# Designing a nanobody against an antibiotic biosynthesis monooxygenase

The target is the antibiotic biosynthesis monooxygenase from Ponticaulis sp.

Target sequence: MECAMLYLVARLTPQPDLFEETRTSVAGIVEPTRKEKGCLRFELHSDDEHLYLVEAWEDEAALEFHYAQDYTRMVMTANEARLEGPPRIEKMHLVA

Starting nanobody sequence: QVQLQESGGGLVQPGGSLRLSCTASESILFLQSVGWYRQISGKERELVARISRSGLRIDYSDSVKGRFTITRDNTKNTVYLQMNSLKRGDTAVYYCNALEWYGDDLVDIWGQGTQVTVSS

Co-folded model of the target and the binder:
């Protein structure tokens, strides 16, 4: 059974005095995330105020697996104290 | 916009159990959180239980800790509230809630509610 691929951007807004710490912490999960089965894209970008994770996943199960990983869980837990609010998630579809 | 539909409410005796279900019209993996609030007659809605998008943060109100358990089934876009050891004080309308981004605002989405009555 085929499932639709997922494309999303997660925007994280660290507290200003915690930006560098947050960036370093999130950057640390990029390599292990890219090795996960079903991870098609996982990139960290920044505009000096926000961090952006540009993501693509084979299906919802792949994303759920990512959230279950210890390294993901640790960073997401720490970010509850470092971000100004919950991450903003934009779901997208491929156009071109 | 996501729509939420509750079920599973009803009449139960003190000490009994009920399982509430909330089905979302879209994938719950993209909602910032999903959970349950309740409104006891004459009071404001209060948090009962909430689970974050990743599943990593689960919050319970002090009044239900140890008795209620929130879980979810992503394949069915459904969130469950298992309510055990029910007390008369648990009588309320239970509302499914989700937090979702709408533009730049984080907004609450509510179901229609399901009545739970604990009475002998």
């Amino acid at each position: 059974m085929e499932c639709a691929m997922l494309y999303l951007v997660a925007r994280l807004t660290p507290q200003p005095d915690l930006f560098e710490e947050t960036r370093t912490s999130v950057a640390g999960i990029v390599e292990p995330t890219r090795k996960e089965k079903g991870c098609l894209r996982f990139e960290l970008h920044s505009d000096d105020e926000h961090l952006y994770l540009v993501e693509a996943w084979e299906d919802e199960a792949a994303l759920e697996f990512h959230y279950a990983q210890d390294y993901t869980r640790m960073v997401m837990t720490a970010n509850e104290a470092r971000l100004e609010g919950p991450p903003r998630i934009e779901k997208m579809h491929l156009v071109a | 916009q996501v729509q939420l539909q509750e079920s599973g409410g009803g009449l139960v005796q003190p000490g009994g159990s009920l399982r509430l279900s909330c089905t979302a019209s879209e994938s719950i993996l993209f909602l910032q959180s999903v959970g349950w609030y309740r409104q006891i007659s004459g009071k404001e809605r209060e948090l009962v239980a909430r689970i974050s998008r990743s599943g990593l943060r689960i919050d319970y109100s002090d009044s239900v800790k140890g008795r209620f358990t929130i879980t979810r089934d992503n394949t069915k876009n459904t969130v469950y509230l298992q309510m055990n050891s029910l007390k008369r004080g648990d009588t309320a309308v239970y509302y499914c809630n989700a937090l979702e981004w709408y533009g730049d605002d984080l907004v609450d989405i509510w179901g229609q509610g399901t009545q739970v009555t604990v009475s002998s």

Every structure and every binding outcome described here was computed by a model; none was measured in a laboratory.

## The second and third loops

What happens when R53 in CDR2, counting straight along the chain, becomes serine? R53S is predicted to weaken binding, so the starting design remains the incumbent, the best design so far. The swap trades a long, positively charged side chain for a short, neutral one. Neither version has a pose reliable enough to read contacts from, so the cause stays open.

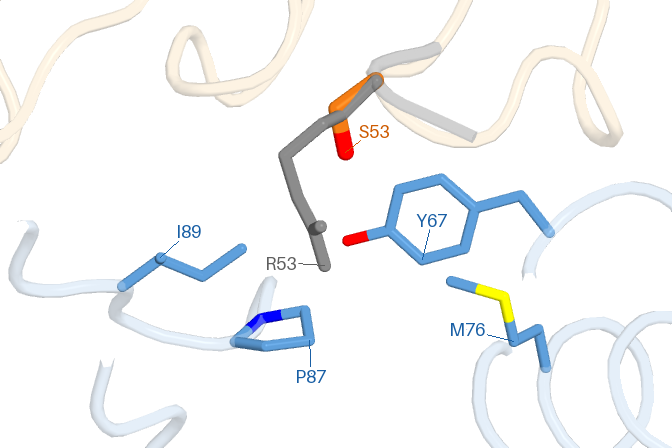
Close-up of R53S, with the old side chain in gray, the new one in orange and the target's Y67, M76, P87 and I89 in blue. The close-ups each come from a single predicted structure, whose polar contacts are dashed; the description keeps to bonds found in a majority of the models.

How does the binder respond to three swaps at once, L56M in CDR2 with G103L and L106V in CDR3? The trio is expected to be a weaker binder than the incumbent, which stays in place. All three exchange one uncharged residue for another, changing mainly size and shape. With no trustworthy pose before or after, the contacts cannot say which swap matters.

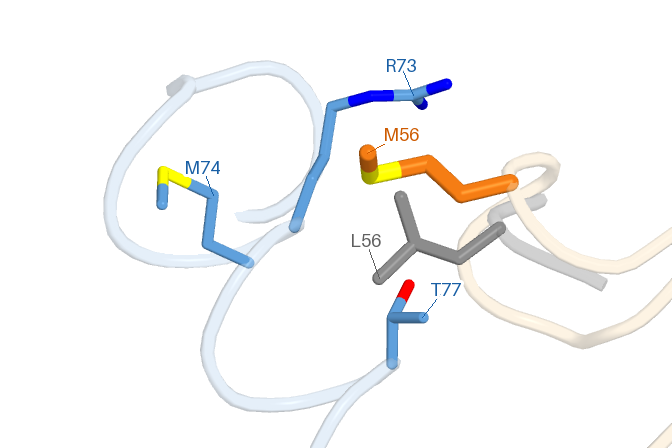
Close-up of L56M, with the old binder laid onto the new pose and the target's R73, M74 and T77 drawn.

Would a different trio do better: S54K and R57S in CDR2, together with L106F in CDR3? Predicted affinity is lower, and the incumbent is kept. One positive charge arrives at 54 while another leaves at 57, and the side chain at 106 becomes aromatic. The pose is again too uncertain to interpret, and the three effects cannot be separated.

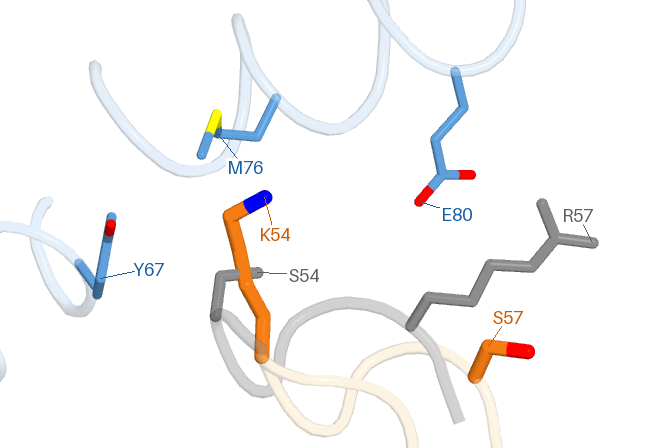
Close-up of S54K and R57S, with the target's Y67, M76 and E80 drawn.

What does G103L do on its own, placing a greasy side chain where CDR3 had none? Predicted affinity is about the same, so the swap is not carried forward. No dependable contacts are available at this position in either version. All this step offers is that leucine at 103 makes little predicted difference in this background.

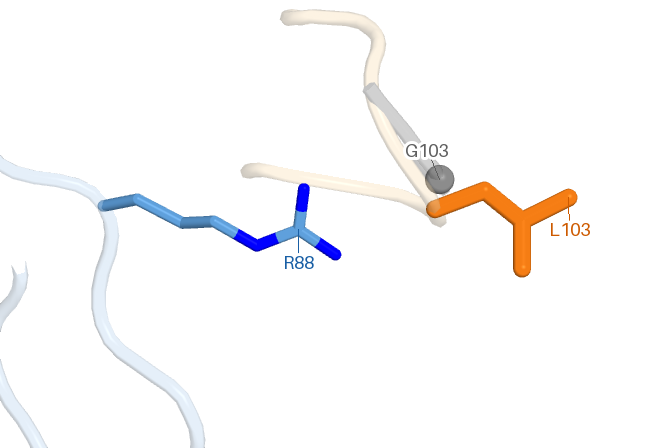
Close-up of G103L, with the target's R88 drawn.

## The first loop and its neighbors

Can CDR1 and CDR2 be changed together, with Q32N in the first and L56I in the second? This pair is predicted to improve binding, and both swaps enter the incumbent. The earlier design gave no reliable pose, but now N32 rests against the target's P86 and I56 lies along the target's R73. A shorter amide at 32 and a branched greasy side chain at 56 may suit these spots, though the pair was never split, so neither earns the credit alone.

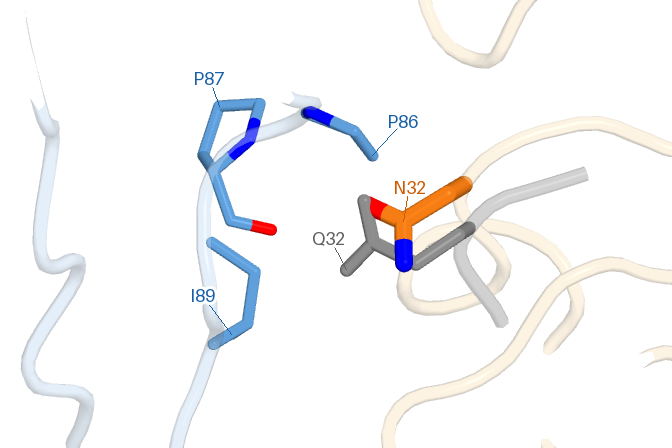
Close-up of Q32N, with the target's P86, P87 and I89 drawn.

What if L99 in CDR3 gives up its greasy side chain for a negative charge, as L99E? The result is expected to be a stronger binder, and E99 joins the incumbent. Yet position 99 has no lasting contact with the target before or after. Elsewhere, I56 gains contact with the target's M76 and D104 forms a salt bridge with its R11, while L29 loses E64, F30 loses L63 and R57 loses E80. The new charge pair may help, but nothing here shows how a residue that doesn't touch the target would bring it about.

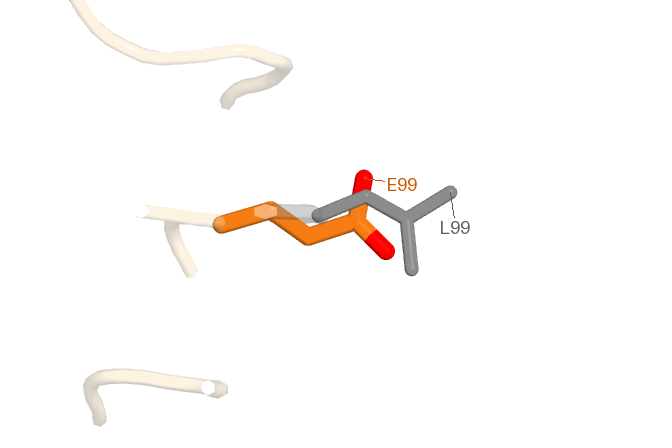
Close-up of L99E, where no target residue is close enough to be drawn.

Does CDR1 accept a positive charge at position 29, through L29R? Predicted affinity is lower, and the incumbent keeps its leucine. L29 nestles against the target's E60 and L63, whereas R29 makes only slight contact with E60 and E64. S27 also loses its hydrogen bond to E60, F30 loses L6 and N74 loses E64; L106 picks up P86. Arginine might look like a natural partner for two glutamates, but the model shows no salt bridge, and the likely cost is the greasy contact with L63.

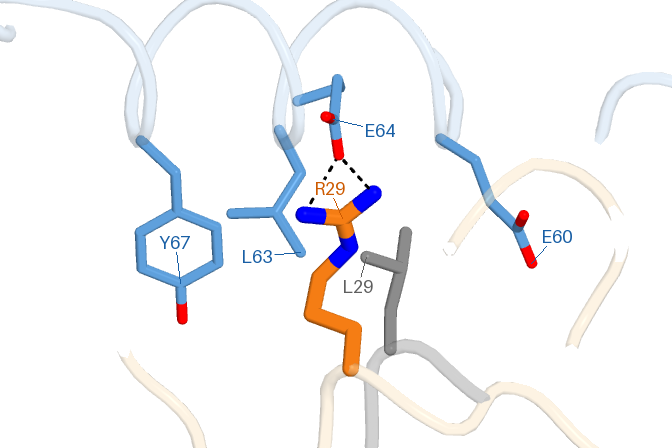
Close-up of L29R, with the target's E60, L63, E64 and Y67 drawn.

How do two greasy side chains fare in CDR2, with R53I and I56L made together? The double swap is predicted to impair binding, so neither change is kept. R53 hydrogen-bonds to the target's Y67 and lies against its I89; I53 only grazes Y67. At 56, isoleucine touches both R73 and M76, while leucine keeps only R73. One plausible reason is that the side chain of isoleucine cannot form a hydrogen bond, but the share owed to each position is unknown.

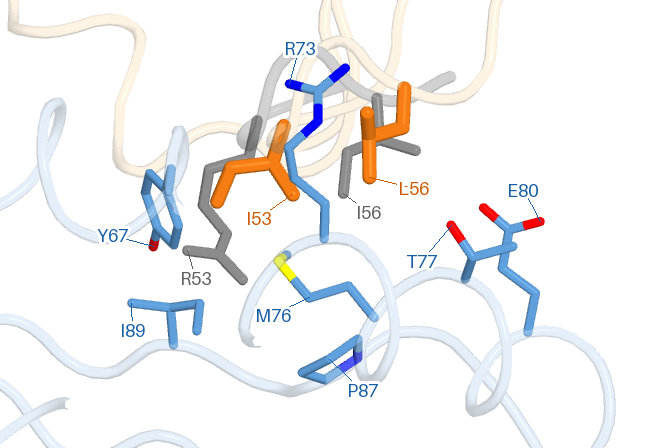
Close-up of I56L and R53I, with the target's Y67, R73, M76, T77, E80, P87 and I89 drawn.

## The middle of CDR2 and the helix it faces

Should S54, in the middle of CDR2, trade its small polar side chain for a greasy one, as S54V? This swap is predicted to strengthen binding, and V54 becomes part of the incumbent. Both residues sit against the target's Y67 and M76, and V54 adds a hydrogen bond from its backbone to R73. Nearby, F30 takes up contact with L63 as L29 lets it go. Valine probably suits the greasy company of Y67 and M76 better than serine does.

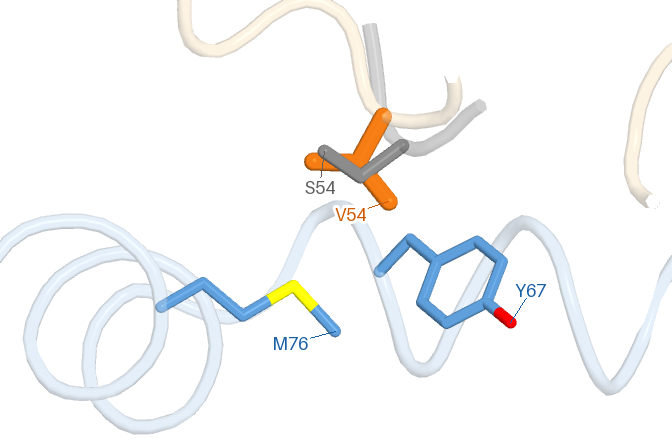
Close-up of S54V, with the target's Y67 and M76 drawn.

What comes of a trio that spans two loops, I28L and S33A in CDR1 with S52D in CDR2? Together they bring a predicted gain, and all three enter the incumbent. None of the original residues has a steady contact with the target, and L28 and A33 make none either. D52 lands near the target's E80, a negative charge beside a negative charge, which would ordinarily count against it. L29 regains L63 while F30 loses it. These contacts don't explain the gain, and the trio leaves open which swap supplies it.

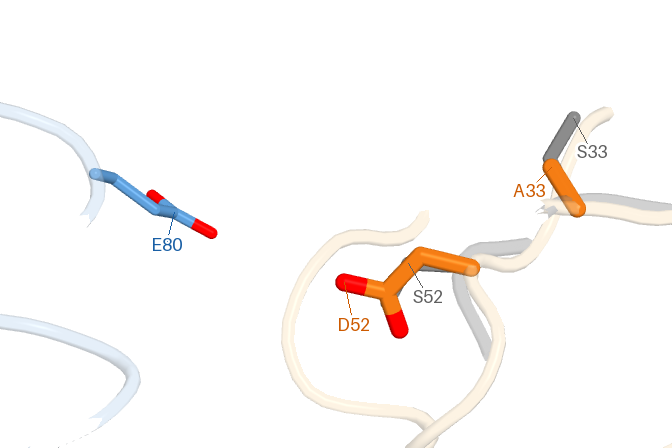
Close-up of S52D and S33A, with the target's E80 drawn.

What if F30V in CDR1 is joined by D52E and I56K in CDR2? The combination is expected to be a far weaker binder, and the incumbent stands. V30 still touches the target's L8, I89 and K91 but no longer L6, and E52 keeps the same like-charge closeness to E80. K56 loses both R73 and M76, and the backbone hydrogen bonds from V54 and G55 to R73 vanish. E26 gains a salt bridge with K91 and S27 gains contact with E60, evidently not enough to compensate. A lysine facing R73 sets like charges against each other, a likely part of the problem, though the three swaps cannot be told apart.

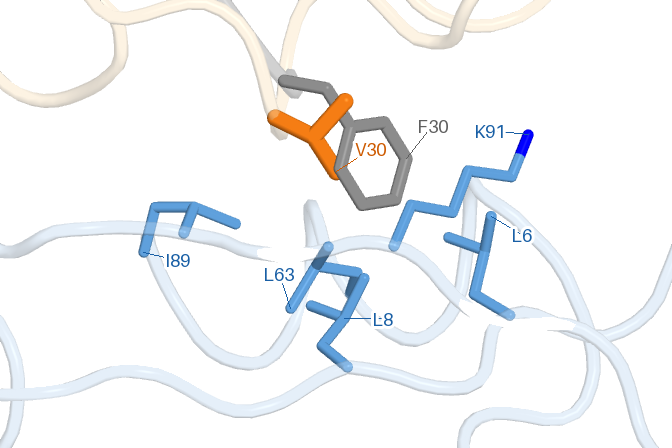
Close-up of F30V, with the target's L6, L8, L63, I89 and K91 drawn.

Could D52K answer the charge on E80 if it arrives with L29M in CDR1 and V54Y in CDR2? The model gives a large predicted loss for the set, and none of it is kept. K52 does form a salt bridge with the target's E80. M29 keeps L63 and Y67 but exchanges E60 for E64, Y54 keeps Y67 and M76 without the backbone hydrogen bond to R73, and N74 loses E64. The new charge pair apparently fails to cover the losses around it, but this step cannot say which swap does the damage.

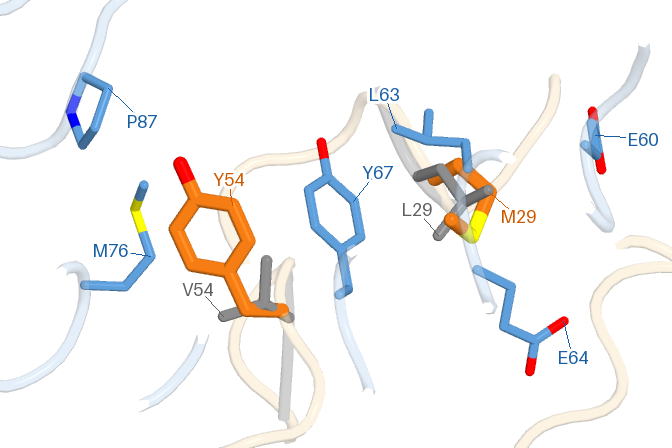
Close-up of L29M and V54Y, with the target's E60, L63, E64, Y67, M76 and P87 drawn.

What does position 52 contribute by itself, if D52S restores the original serine? Predicted affinity is lower, so aspartate stays in the incumbent. This step isolates D52 from the swaps that arrived with it and suggests that it helps in its own right. The contacts explain that poorly: serine escapes the like charge of the target's E80 yet touches nothing steadily. G55 does lose its backbone hydrogen bond to R73, so an indirect effect on the loop is possible.

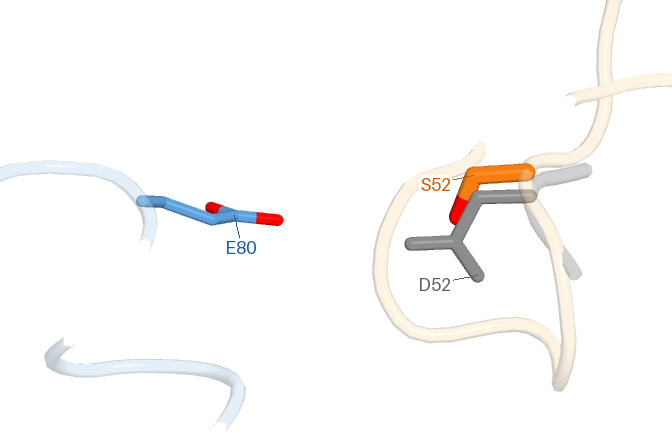
Close-up of D52S, with the target's E80 drawn.

## From the greasy patch to the loop of prolines

Can a polar side chain stand in for the aromatic ring of F30 in CDR1, as F30Q? The swap is predicted to impair binding severely, and the incumbent keeps F30. The phenylalanine covers the target's L6, L8, I89 and K91; glutamine holds only K91. L29 gains E64, while G55 loses its backbone hydrogen bond to R73. A polar side chain is probably a poor match for a patch made largely of leucine and isoleucine.

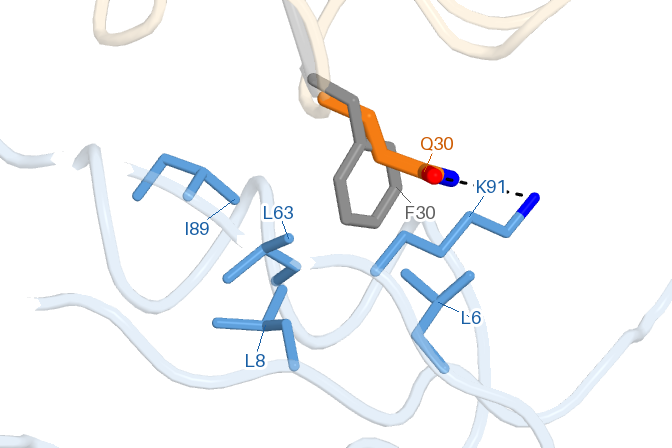
Close-up of F30Q, with the target's L6, L8, L63, I89 and K91 drawn.

Does G55 in CDR2 need to be a glycine, or will G55I serve? Binding is predicted to be essentially unchanged, and the incumbent keeps its glycine. Both residues make the same hydrogen bond from the backbone to the target's R73. Since that bond doesn't use the side chain, the added bulk may simply have little to gain or lose here.

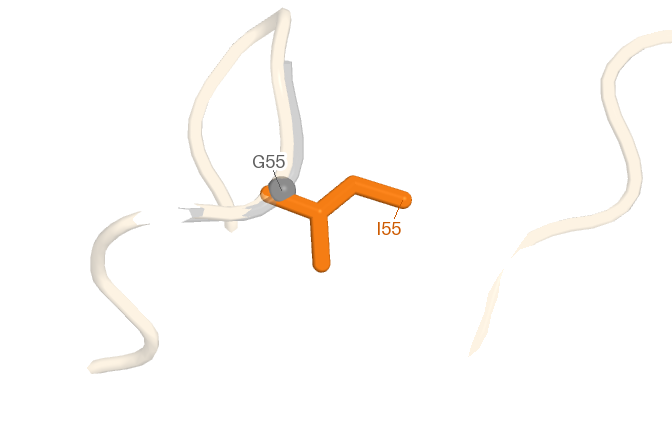
Close-up of G55I, where no target residue is close enough to be drawn.

Is there value in a larger, aromatic side chain at position 106 of CDR3, through L106F? It is expected to be a weaker binder, and L106 remains. The leucine only skims the target's P86, while the phenylalanine makes fuller contact with it. At the same time, D104 loses its salt bridge with the target's R11. That lost charge pair may outweigh the extra contact with a single proline.

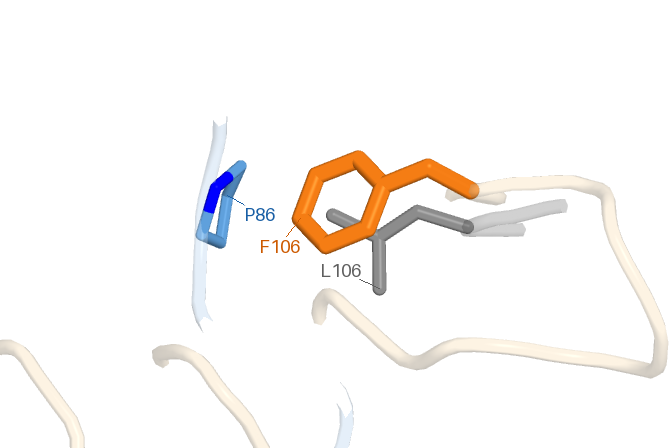
Close-up of L106F, with the target's P86 drawn.

What do V54Y in CDR2 and G103Y and L106V in CDR3 do as a set? They are predicted to weaken binding, so the incumbent is unchanged. Y54 keeps the contacts with Y67 and M76 and the backbone hydrogen bond to R73, Y103 keeps its backbone hydrogen bond to R88, and V106 settles more fully against P86. The losses fall on residues that were not swapped: R53 exchanges its hydrogen bond to Y67 for plain contact, W101 lets go of P87, and D104 loses its salt bridge with R11. Those losses fit the result, but no one swap can be blamed.

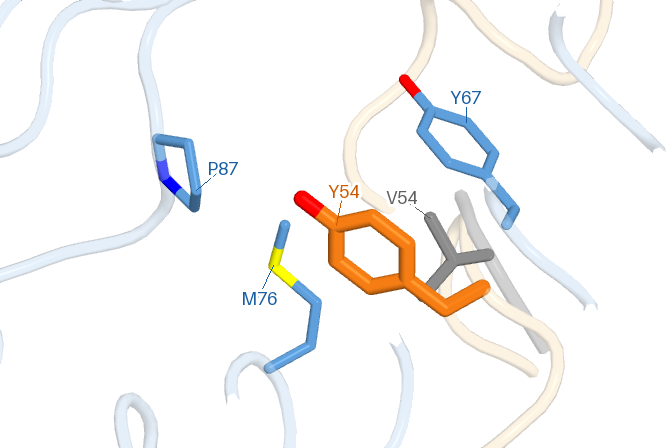
Close-up of V54Y, with the target's Y67, M76 and P87 drawn.

What if R53 in CDR2 gives way to proline, as R53P? The outcome is a large predicted loss, and the arginine stays. R53 hydrogen-bonds to the target's Y67 and lies against I89, while P53 has no steady contact at all. Proline's short, nonpolar side chain can't replace that hydrogen bond, which probably accounts for much of the loss.

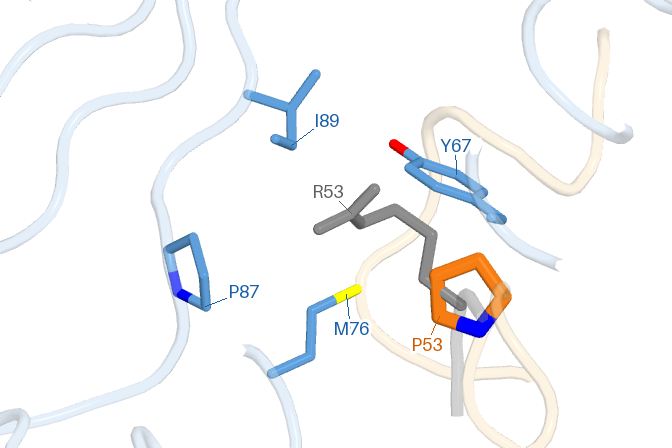
Close-up of R53P, with the target's Y67, M76, P87 and I89 drawn.

## The whole interface

The overall best is the incumbent carrying Q32N, L56I, L99E, S54V, I28L, S33A and S52D. It is predicted to bind far more strongly than the starting design, through an interface modelled with moderate confidence.

Final nanobody sequence: QVQLQESGGGLVQPGGSLRLSCTASESLLFLNAVGWYRQISGKERELVARIDRVGIRIDYSDSVKGRFTITRDNTKNTVYLQMNSLKRGDTAVYYCNAEEWYGDDLVDIWGQGTQVTVSS

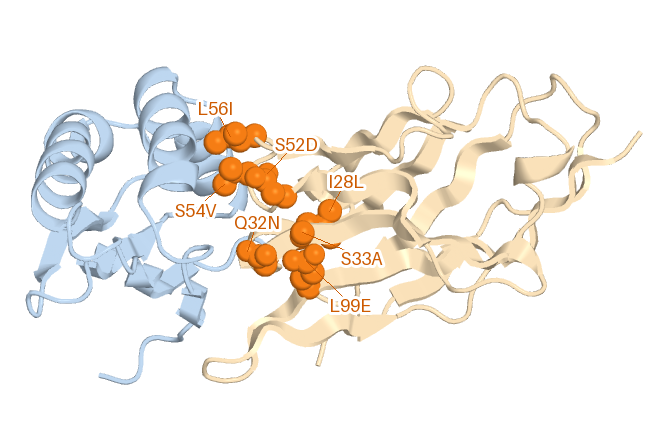
The whole final complex, with the target in pale blue, the binder in pale orange and the side chains that differ from the start shown as orange spheres.

## What this target wants from a binder

The predictions favor a greasy CDR1 face. F30 covers the target's L6, L8, I89 and K91, and glutamine there is predicted to be costly. L29 sits against E60, L63 and Y67; arginine is predicted to be worse, and methionine appears only in a losing set.

In CDR2, they favor arginine at 53, which reaches Y67 and I89: serine and proline each lower predicted affinity alone, as does isoleucine alongside another swap. Valine at 54 suits Y67 and M76 better than serine, while tyrosine and lysine there have been tried only in weaker combinations. Isoleucine at 56 touches R73 and M76, and lysine is best avoided beside R73, though neither was tested alone. Aspartate at 52 is favored over serine despite the nearby E80, for reasons the contacts leave unclear. At 55, the backbone bond to R73 seems to matter more than the side chain.

In CDR3, D104 pairs with R11 and R88, and W101 covers P86, P87 and R88. Neither was swapped, so their importance is inferred from contacts. Filling out position 106 to gain P86 is not favored when the pairing with R11 is lost. Glutamate at 99 is favored without an evident contact to explain it. The broad lesson is to keep greasy side chains on the greasy patch, keep negative charge near the target's arginines, and judge each new contact by what it displaces.